Client: My target is a nucleic acid-binding protein from Streptomycetaceae: MTTDTEATVPQGQTLVWDTSPLLHAARADKVDILADIAAQWRGVPRRHVTTAAVLDEIEHHRLPVAGLDWLEVVHVDGLDELTALVEWMARVSGQKSNQGEATVLAWAEVHGAVAVVDDLDARRAARKAGLEVWGALRVVAESVKDGRTTEYAATVFVDALIDTGARYPCPRGGFVAWAKQNSLL

The starting design is a 64-residue minibinder: SKEKRRQTPILIGQMIDVVQEYADLGYSPEEVEDLARFLAKKLARLLVKLAKEEAAEKARTGEN

Predicted starting complex, target first:
Amino acid sequence: MTTDTEATVPQGQTLVWDTSPLLHAARADKVDILADIAAQWRGVPRRHVTTAAVLDEIEHHRLPVAGLDWLEVVHVDGLDELTALVEWMARVSGQKSNQGEATVLAWAEVHGAVAVVDDLDARRAARKAGLEVWGALRVVAESVKDGRTTEYAATVFVDALIDTGARYPCPRGGFVAWAKQNSLL
Amino acid sequence: SKEKRRQTPILIGQMIDVVQEYADLGYSPEEVEDLARFLAKKLARLLVKLAKEEAAEKARTGEN
Repeated sequence: MTTDTEATVPQGQTLVWDTSPLLHAARADKVDILADIAAQWRGVPRRHVTTAAVLDEIEHHRLPVAGLDWLEVVHVDGLDELTALVEWMARVSGQKSNQGEATVLAWAEVHGAVAVVDDLDARRAARKAGLEVWGALRVVAESVKDGRTTEYAATVFVDALIDTGARYPCPRGGFVAWAKQNSLL
Repeated sequence: SKEKRRQTPILIGQMIDVVQEYADLGYSPEEVEDLARFLAKKLARLLVKLAKEEAAEKARTGEN
């Protein structure tokens, strides 16, 4: 008999956050709302991580980092992590300012985490490489699906991010329709 | 630790290769330098980490 003991053990998802969703939430003054939206998945608390490189990028935009204390900050500095980092730098070489993003993807790959990345080219590269990657809008959609966030509150939140300059595949007011069209709701 | 000593030169070679790839893709000399400095800083942190781990292991294994 082959027994998969992991099927009976409570598991939390680990998310590794890239700069863009954190930056736009901070610009909208809604980091606490993002934290609440993302706190659990399917009734289980998540582990939230970002890299020191991402934090450095946020500080370069002169935004306060105090509201990001719900994130565990990690360094990409181990041998396996740096090997992955170099591979990801090559994979995302067509993008400017890609260092933070590459650290997120590398850490996620080494540690079996889900990368939260909004840049569509980076998400395409991650999927091609077999890495699990979510956009920030999927994190919001999963919260709605779990009943933790209403469709109205999710739409208001996404609109606030759009108002700060976030570029999403849905227009302002269009989150729910987009999410349903993409089978996220 | 023998495995880490074998892997470090491979990583350095990979870092050299990706810097060359960015240059070949037509990034400006400043952009290529920024990448090289980013990777060099990461390599330096790794080497310090490995040296500290070796020193700590020697201190622990020297006790009976």

How does it sit?

Consultant: Every structure and effect on binding here is computed, not measured. Two binder helices cover a largely hydrophobic patch formed by the target's L79, L82, L85, V86 and M89, using L11, M15, V18, F38 and L46. At one edge, binder Y22 hydrogen-bonds to target N98 and the backbone of M89. At the other, binder R45 and K49 form salt bridges with target D77. This design is the current lead.

Client: Does the first step, K4F+F38T, make the binder less effective?

Consultant: Yes, it is predicted to be far less effective. In the lead, K4 rests against target L79, and F38 against target L85 and Q99. The variant has no reliable pose. Threonine probably cannot fill the ring's space, though either mutation could be responsible.

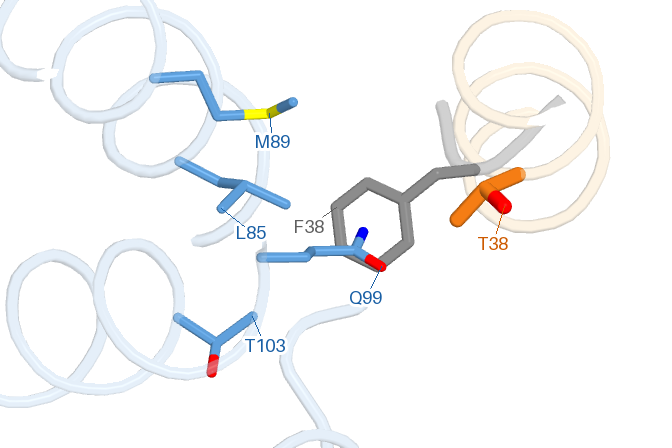
F38T near target L85, M89, Q99 and T103, with the old side chain gray, the new one orange and target residues blue. Throughout, dashed lines are the polar contacts of just the one model drawn; a bond that most other predictions lack is treated as absent in the text.

Client: Does V18M+Y22F+D34Y improve recognition of the target?

Consultant: No, predicted recognition worsens sharply, leaving no dependable pose. Phenylalanine lacks the hydrogen-bonding hydroxyl of Y22, and methionine may crowd the spot where V18 meets target V86, M89 and A90. Binder D34 only grazes target Q99, but its replacement could matter too.

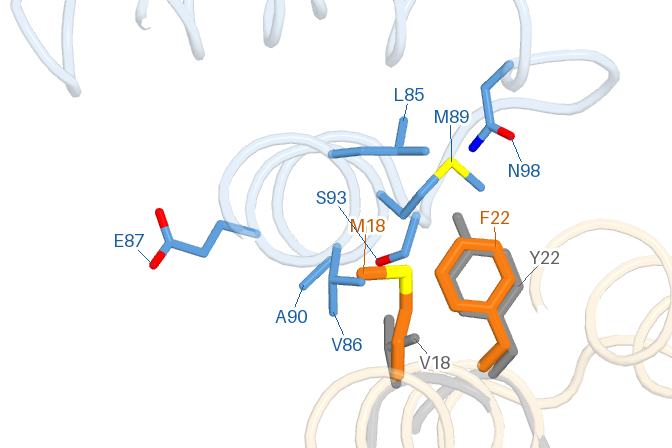
Y22F and V18M laid onto the earlier pose, near target V86, M89, A90, S93 and N98.

Client: Compared with the current lead, does K2E+K42G+V48P bind better?

Consultant: No, modelled binding declines steeply, and the placement is uncertain. Glycine removes the K42 side chain, which hydrogen-bonds to the target's V76 backbone and touches L82. Binder K2 and V48 make no lasting contact, but proline may disrupt the second helix, so glycine cannot be singled out.

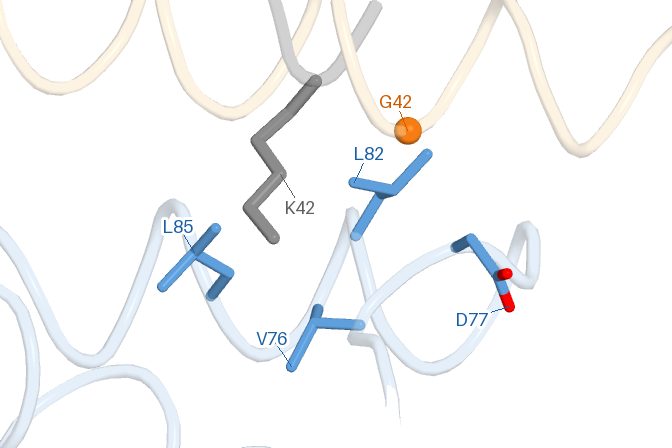
K42G near target V76, D77, L82 and L85.

Client: How does Q7M+M15V+F38Y alter recognition?

Consultant: Predicted recognition worsens. Binder M7 still meets target L79, but the shorter V15 hardly reaches target V86, and Y38 trades target L85 for M89. Despite gains elsewhere, salt bridges to target K96 and D77 disappear, which may contribute.

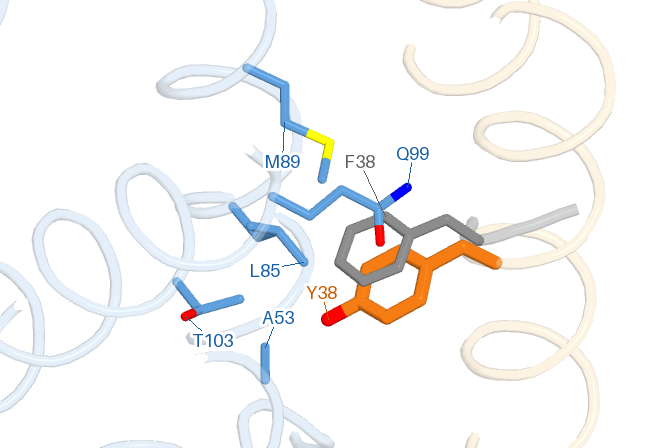
F38Y near target A53, L85, M89, Q99 and T103.

Client: We are deciding what to keep. Should R45F+K49E bind worse than the lead?

Consultant: Yes, far worse in the prediction. Both salt bridges to target D77 vanish, along with the hydrogen bond to target H75, and neither new residue holds a contact. That acidic edge probably favors positive charge and repels glutamate.

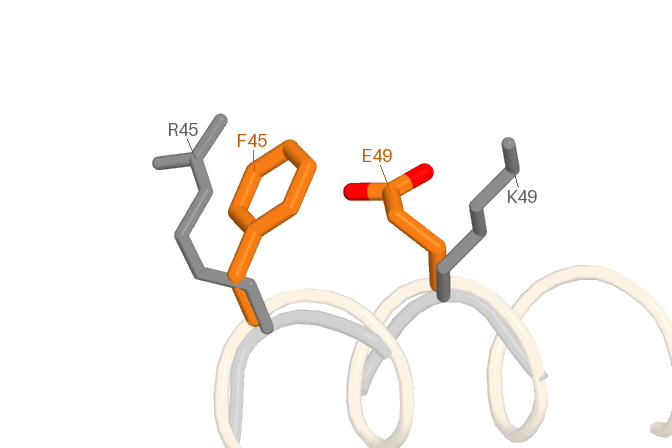
R45F and K49E, with the old binder laid onto the new pose.

Client: Does M15N+Y22K render the binder less effective?

Consultant: Yes, computed binding is much poorer, with no settled pose. Asparagine puts a polar group where M15 covers target V86, and lysine is unlikely to reproduce the fit of Y22's ring against target M89 and S93.

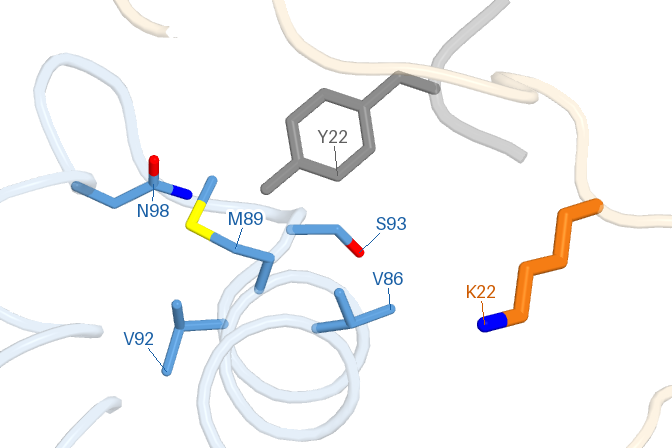
Y22K laid onto the earlier pose, near target M89, S93 and N98.

Client: Does L35E+L39Q+R45K confer better recognition?

Consultant: No, predicted recognition is far worse, and no clear pose emerges. Lysine keeps the charge R45 offers target D77, though not its hydrogen-bonding geometry. Binder L35 and L39 only brush the target, around M89 and L85, but polar replacements may suit neither that greasy surface nor the binder's core.

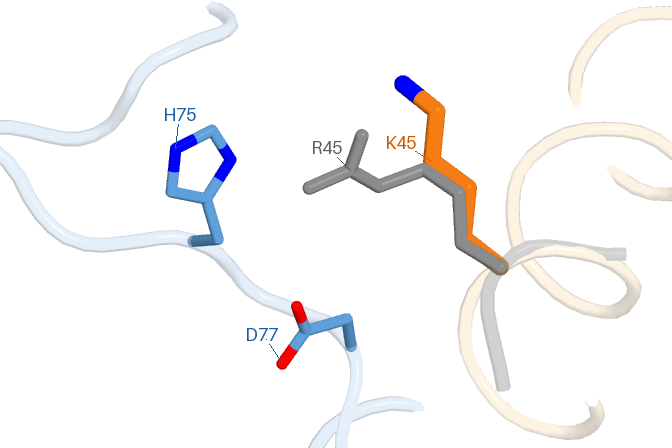
R45K laid onto the earlier pose, near target H75 and D77.

Client: Against the lead, does Q14T+Y22N+R45T improve binding?

Consultant: No, expected binding falls greatly, with no trustworthy placement. Binder Q14 merely skims target T83 and V86. The likelier cost is shortening both Y22 and R45, which reach target N98 and D77 at opposite edges.

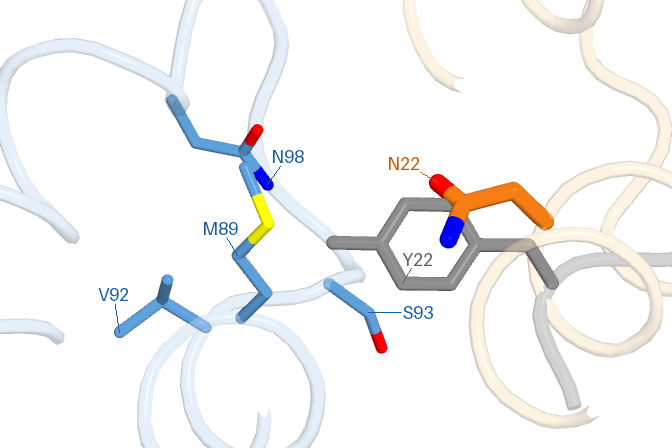
Y22N near target M89, V92, S93 and N98.

Client: How does M15Y+E31Y change recognition?

Consultant: Modelled recognition worsens greatly, and the pose is unresolved. Binder E31 gives up the charge that pairs with target K96, while a rigid ring may fit poorly where flexible M15 meets target V86.

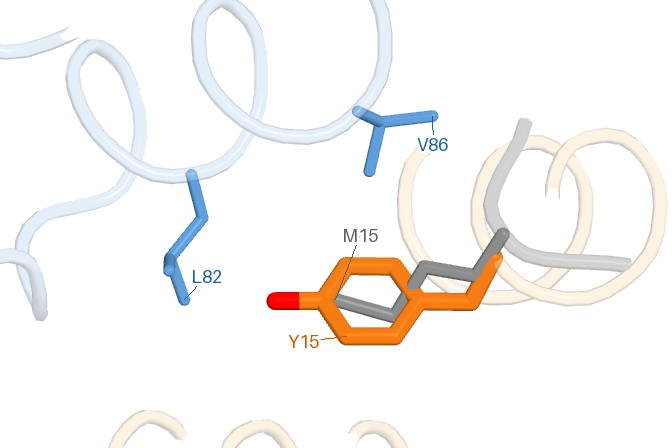
M15Y laid onto the earlier pose, near target L82 and V86.

Client: Should we expect Q14L+L25I+L46I to bind worse than the lead?

Consultant: No, it is predicted to bind about the same, so the lead stays. Binder I46 keeps leucine's contacts with target G78, L79 and L82 and adds D77. Binder I25 settles against target S93, while L14 remains marginal. Losses elsewhere, including the hydrogen bond to target V76, may offset the gains.

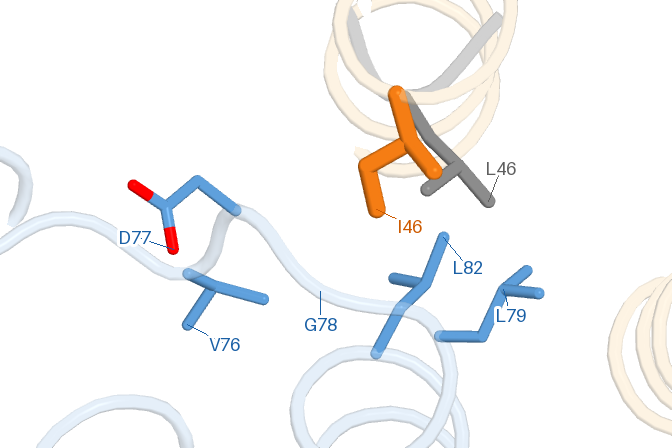
L46I near target D77, G78, L79 and L82.

Client: Does Q7M+T8V+Q14R make the binder less effective?

Consultant: No, it is predicted to be more effective, and becomes the current lead. Where Q14 made little contact, R14 forms a salt bridge with target E87. Binder M7 stays on target L79, and V8, like T8, has no stable contact. The new charge pair is a plausible cause, though not isolated: binder E21 also gains a hydrogen bond to target S93, while Y22 loses its bond to target N98.

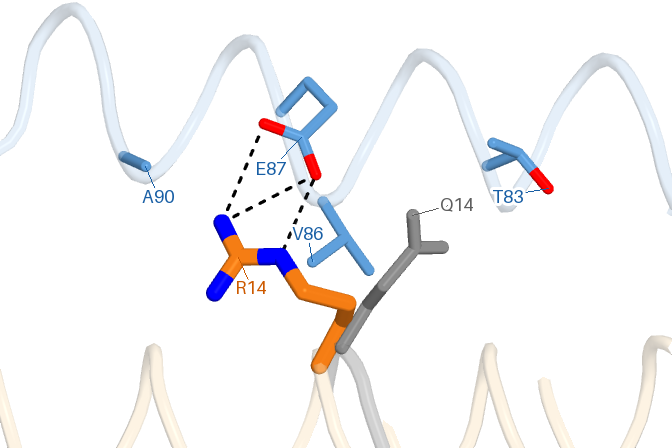
Q14R near target T83, V86, E87 and A90.

Client: Does adding E21S+R45H improve recognition?

Consultant: No, predicted recognition is essentially unaffected, and neither mutation is kept. Binder position 21 loses its hydrogen bond to target S93, and position 45 its salt bridge to target D77. Both seem dispensable here, the latter perhaps because binder K49 remains.

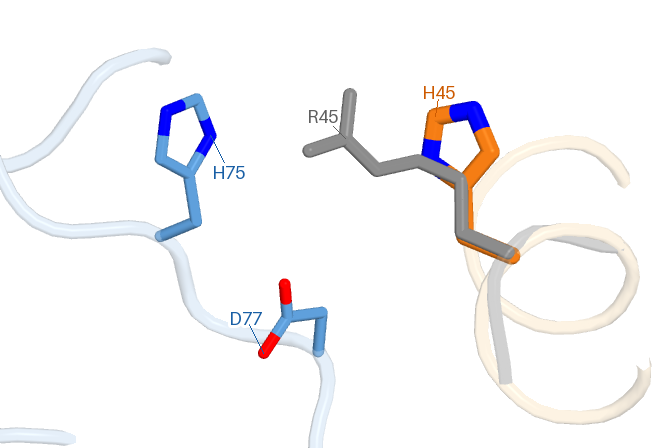
R45H near target H75 and D77.

Client: Does R14Y+L46A bind better than the current lead?

Consultant: No, computed binding declines. Binder Y14 leans on target V86 but gives up the bridge to E87. Binder A46 retains target L82 but no longer reaches G78 or L79. Either loss could explain this step.

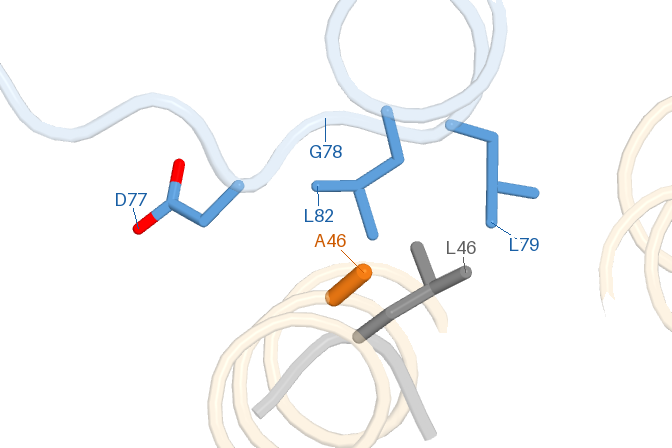
L46A near target D77, G78, L79 and L82.

Client: What does V18A+K42R do to recognition?

Consultant: It worsens in the prediction. Binder A18 scarcely reaches target V86, and R42 keeps target L82 but loses the hydrogen bond to V76. Links to target E87 and M89 also go, suggesting that the binder's first helix sits less snugly.

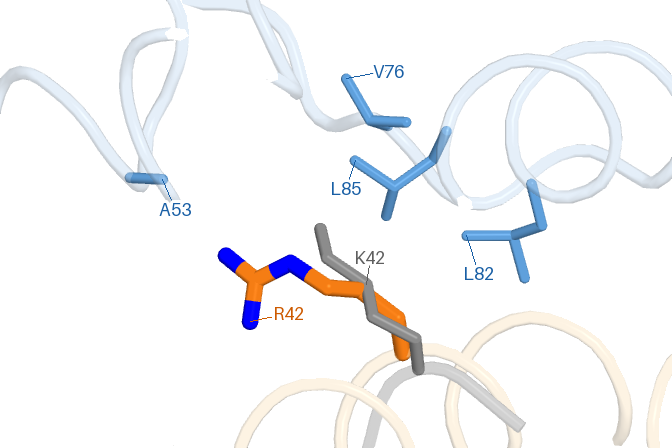
K42R near target A53, V76, L82 and L85.

Client: For our shortlist, should E21F+K42G bind worse than the lead?

Consultant: No, it is expected to bind better, and becomes the current lead. Binder F21 exchanges the hydrogen bond to target S93 for packing against A90. Binder G42 loses lysine's bond to target V76, while Y22 regains target N98 and L39 meets target L85. Added hydrophobic cover or reduced bulk may help. Since K42G is tolerated here, its earlier companions, particularly V48P, look likelier causes of the third step's decline.

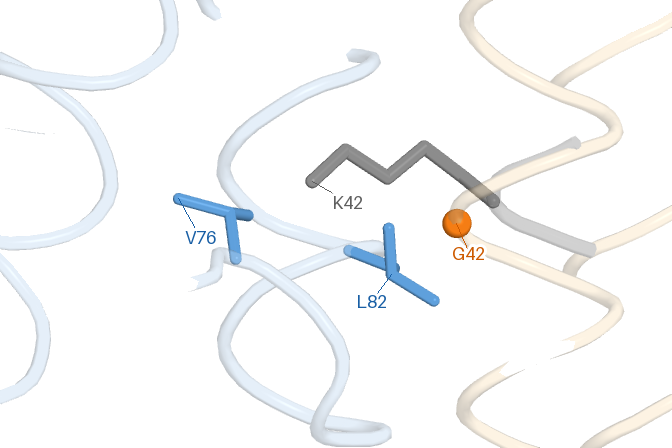
K42G near target V76 and L82.

Client: Does Y22I+L43F leave the binder less effective?

Consultant: Yes, far less effective as modelled, and the pose shifts. Binder I22 loses all of tyrosine's contacts with target M89, S93 and N98. Binder L43 only grazes target L82 and F43 holds no contact, so the missing tyrosine is the stronger suspect.

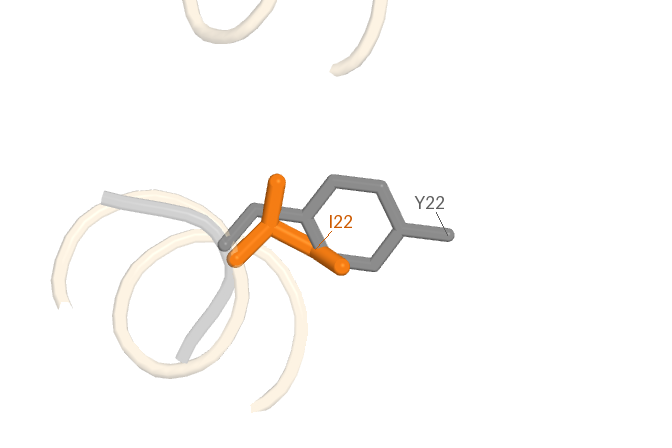
Y22I, with the old binder laid onto the new pose.

Client: Does L11F+V18L+D34G give improved recognition?

Consultant: No, predicted recognition worsens. Binder F11 adds target T83 and V86 to its contacts, L18 keeps valine's partners, and position 34 stays marginal, so these contacts don't explain it. Binder M15, L35 and L39 each lose a contact, perhaps through crowding or a helix loosened by glycine.

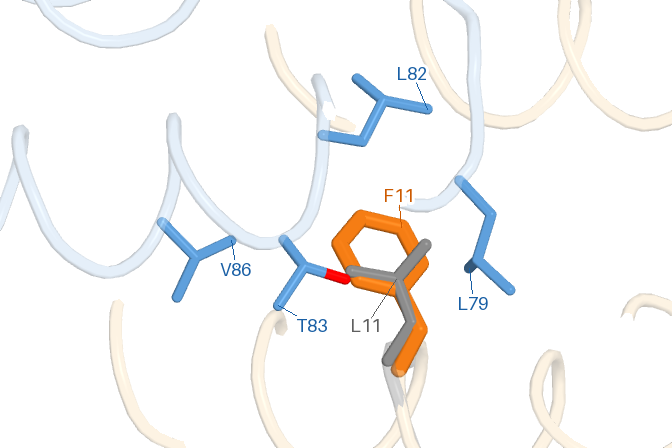
L11F near target L79, L82, T83 and V86.

Client: Which design is best overall?

Consultant: The one carrying Q7M+T8V+Q14R+E21F+K42G, predicted to bind far better than the start, with a confidently modelled interface: SKEKRRMVPILIGRMIDVVQFYADLGYSPEEVEDLARFLAKGLARLLVKLAKEEAAEKARTGEN

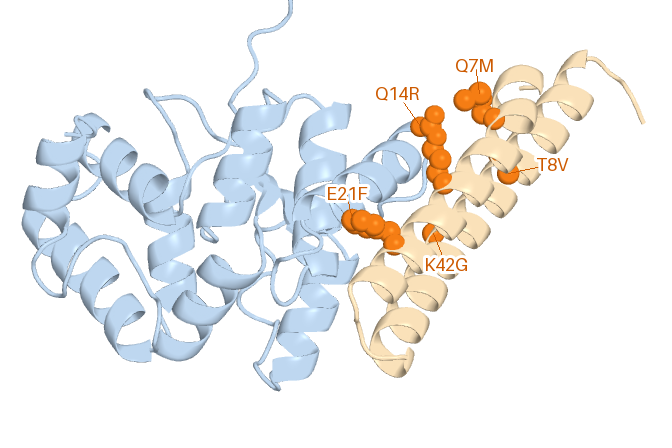
The final complex, with the target pale blue, the binder pale orange and side chains that differ from the start as orange spheres.

Client: What does this target want from a binder?

Consultant: The predictions favor hydrophobic cover of the target helix from L79 to A90, supplied by binder L11, M15, V18, F21, L35, F38, L39 and L46, with isoleucine apparently acceptable at 46. They favor tyrosine at binder position 22, for its ring and hydroxyl; every variant replacing it fares far worse. They also favor positive charges facing the target's acids: R14 for E87, and K49 or R45 for D77. Binder position 42 can do without a side chain.

They disfavor designs that shrink the hydrophobic contacts or make them polar, enlarge central residues, remove both charges facing target D77, or put proline in a helix. Because the mutations come in groups, each single-position preference remains an inference.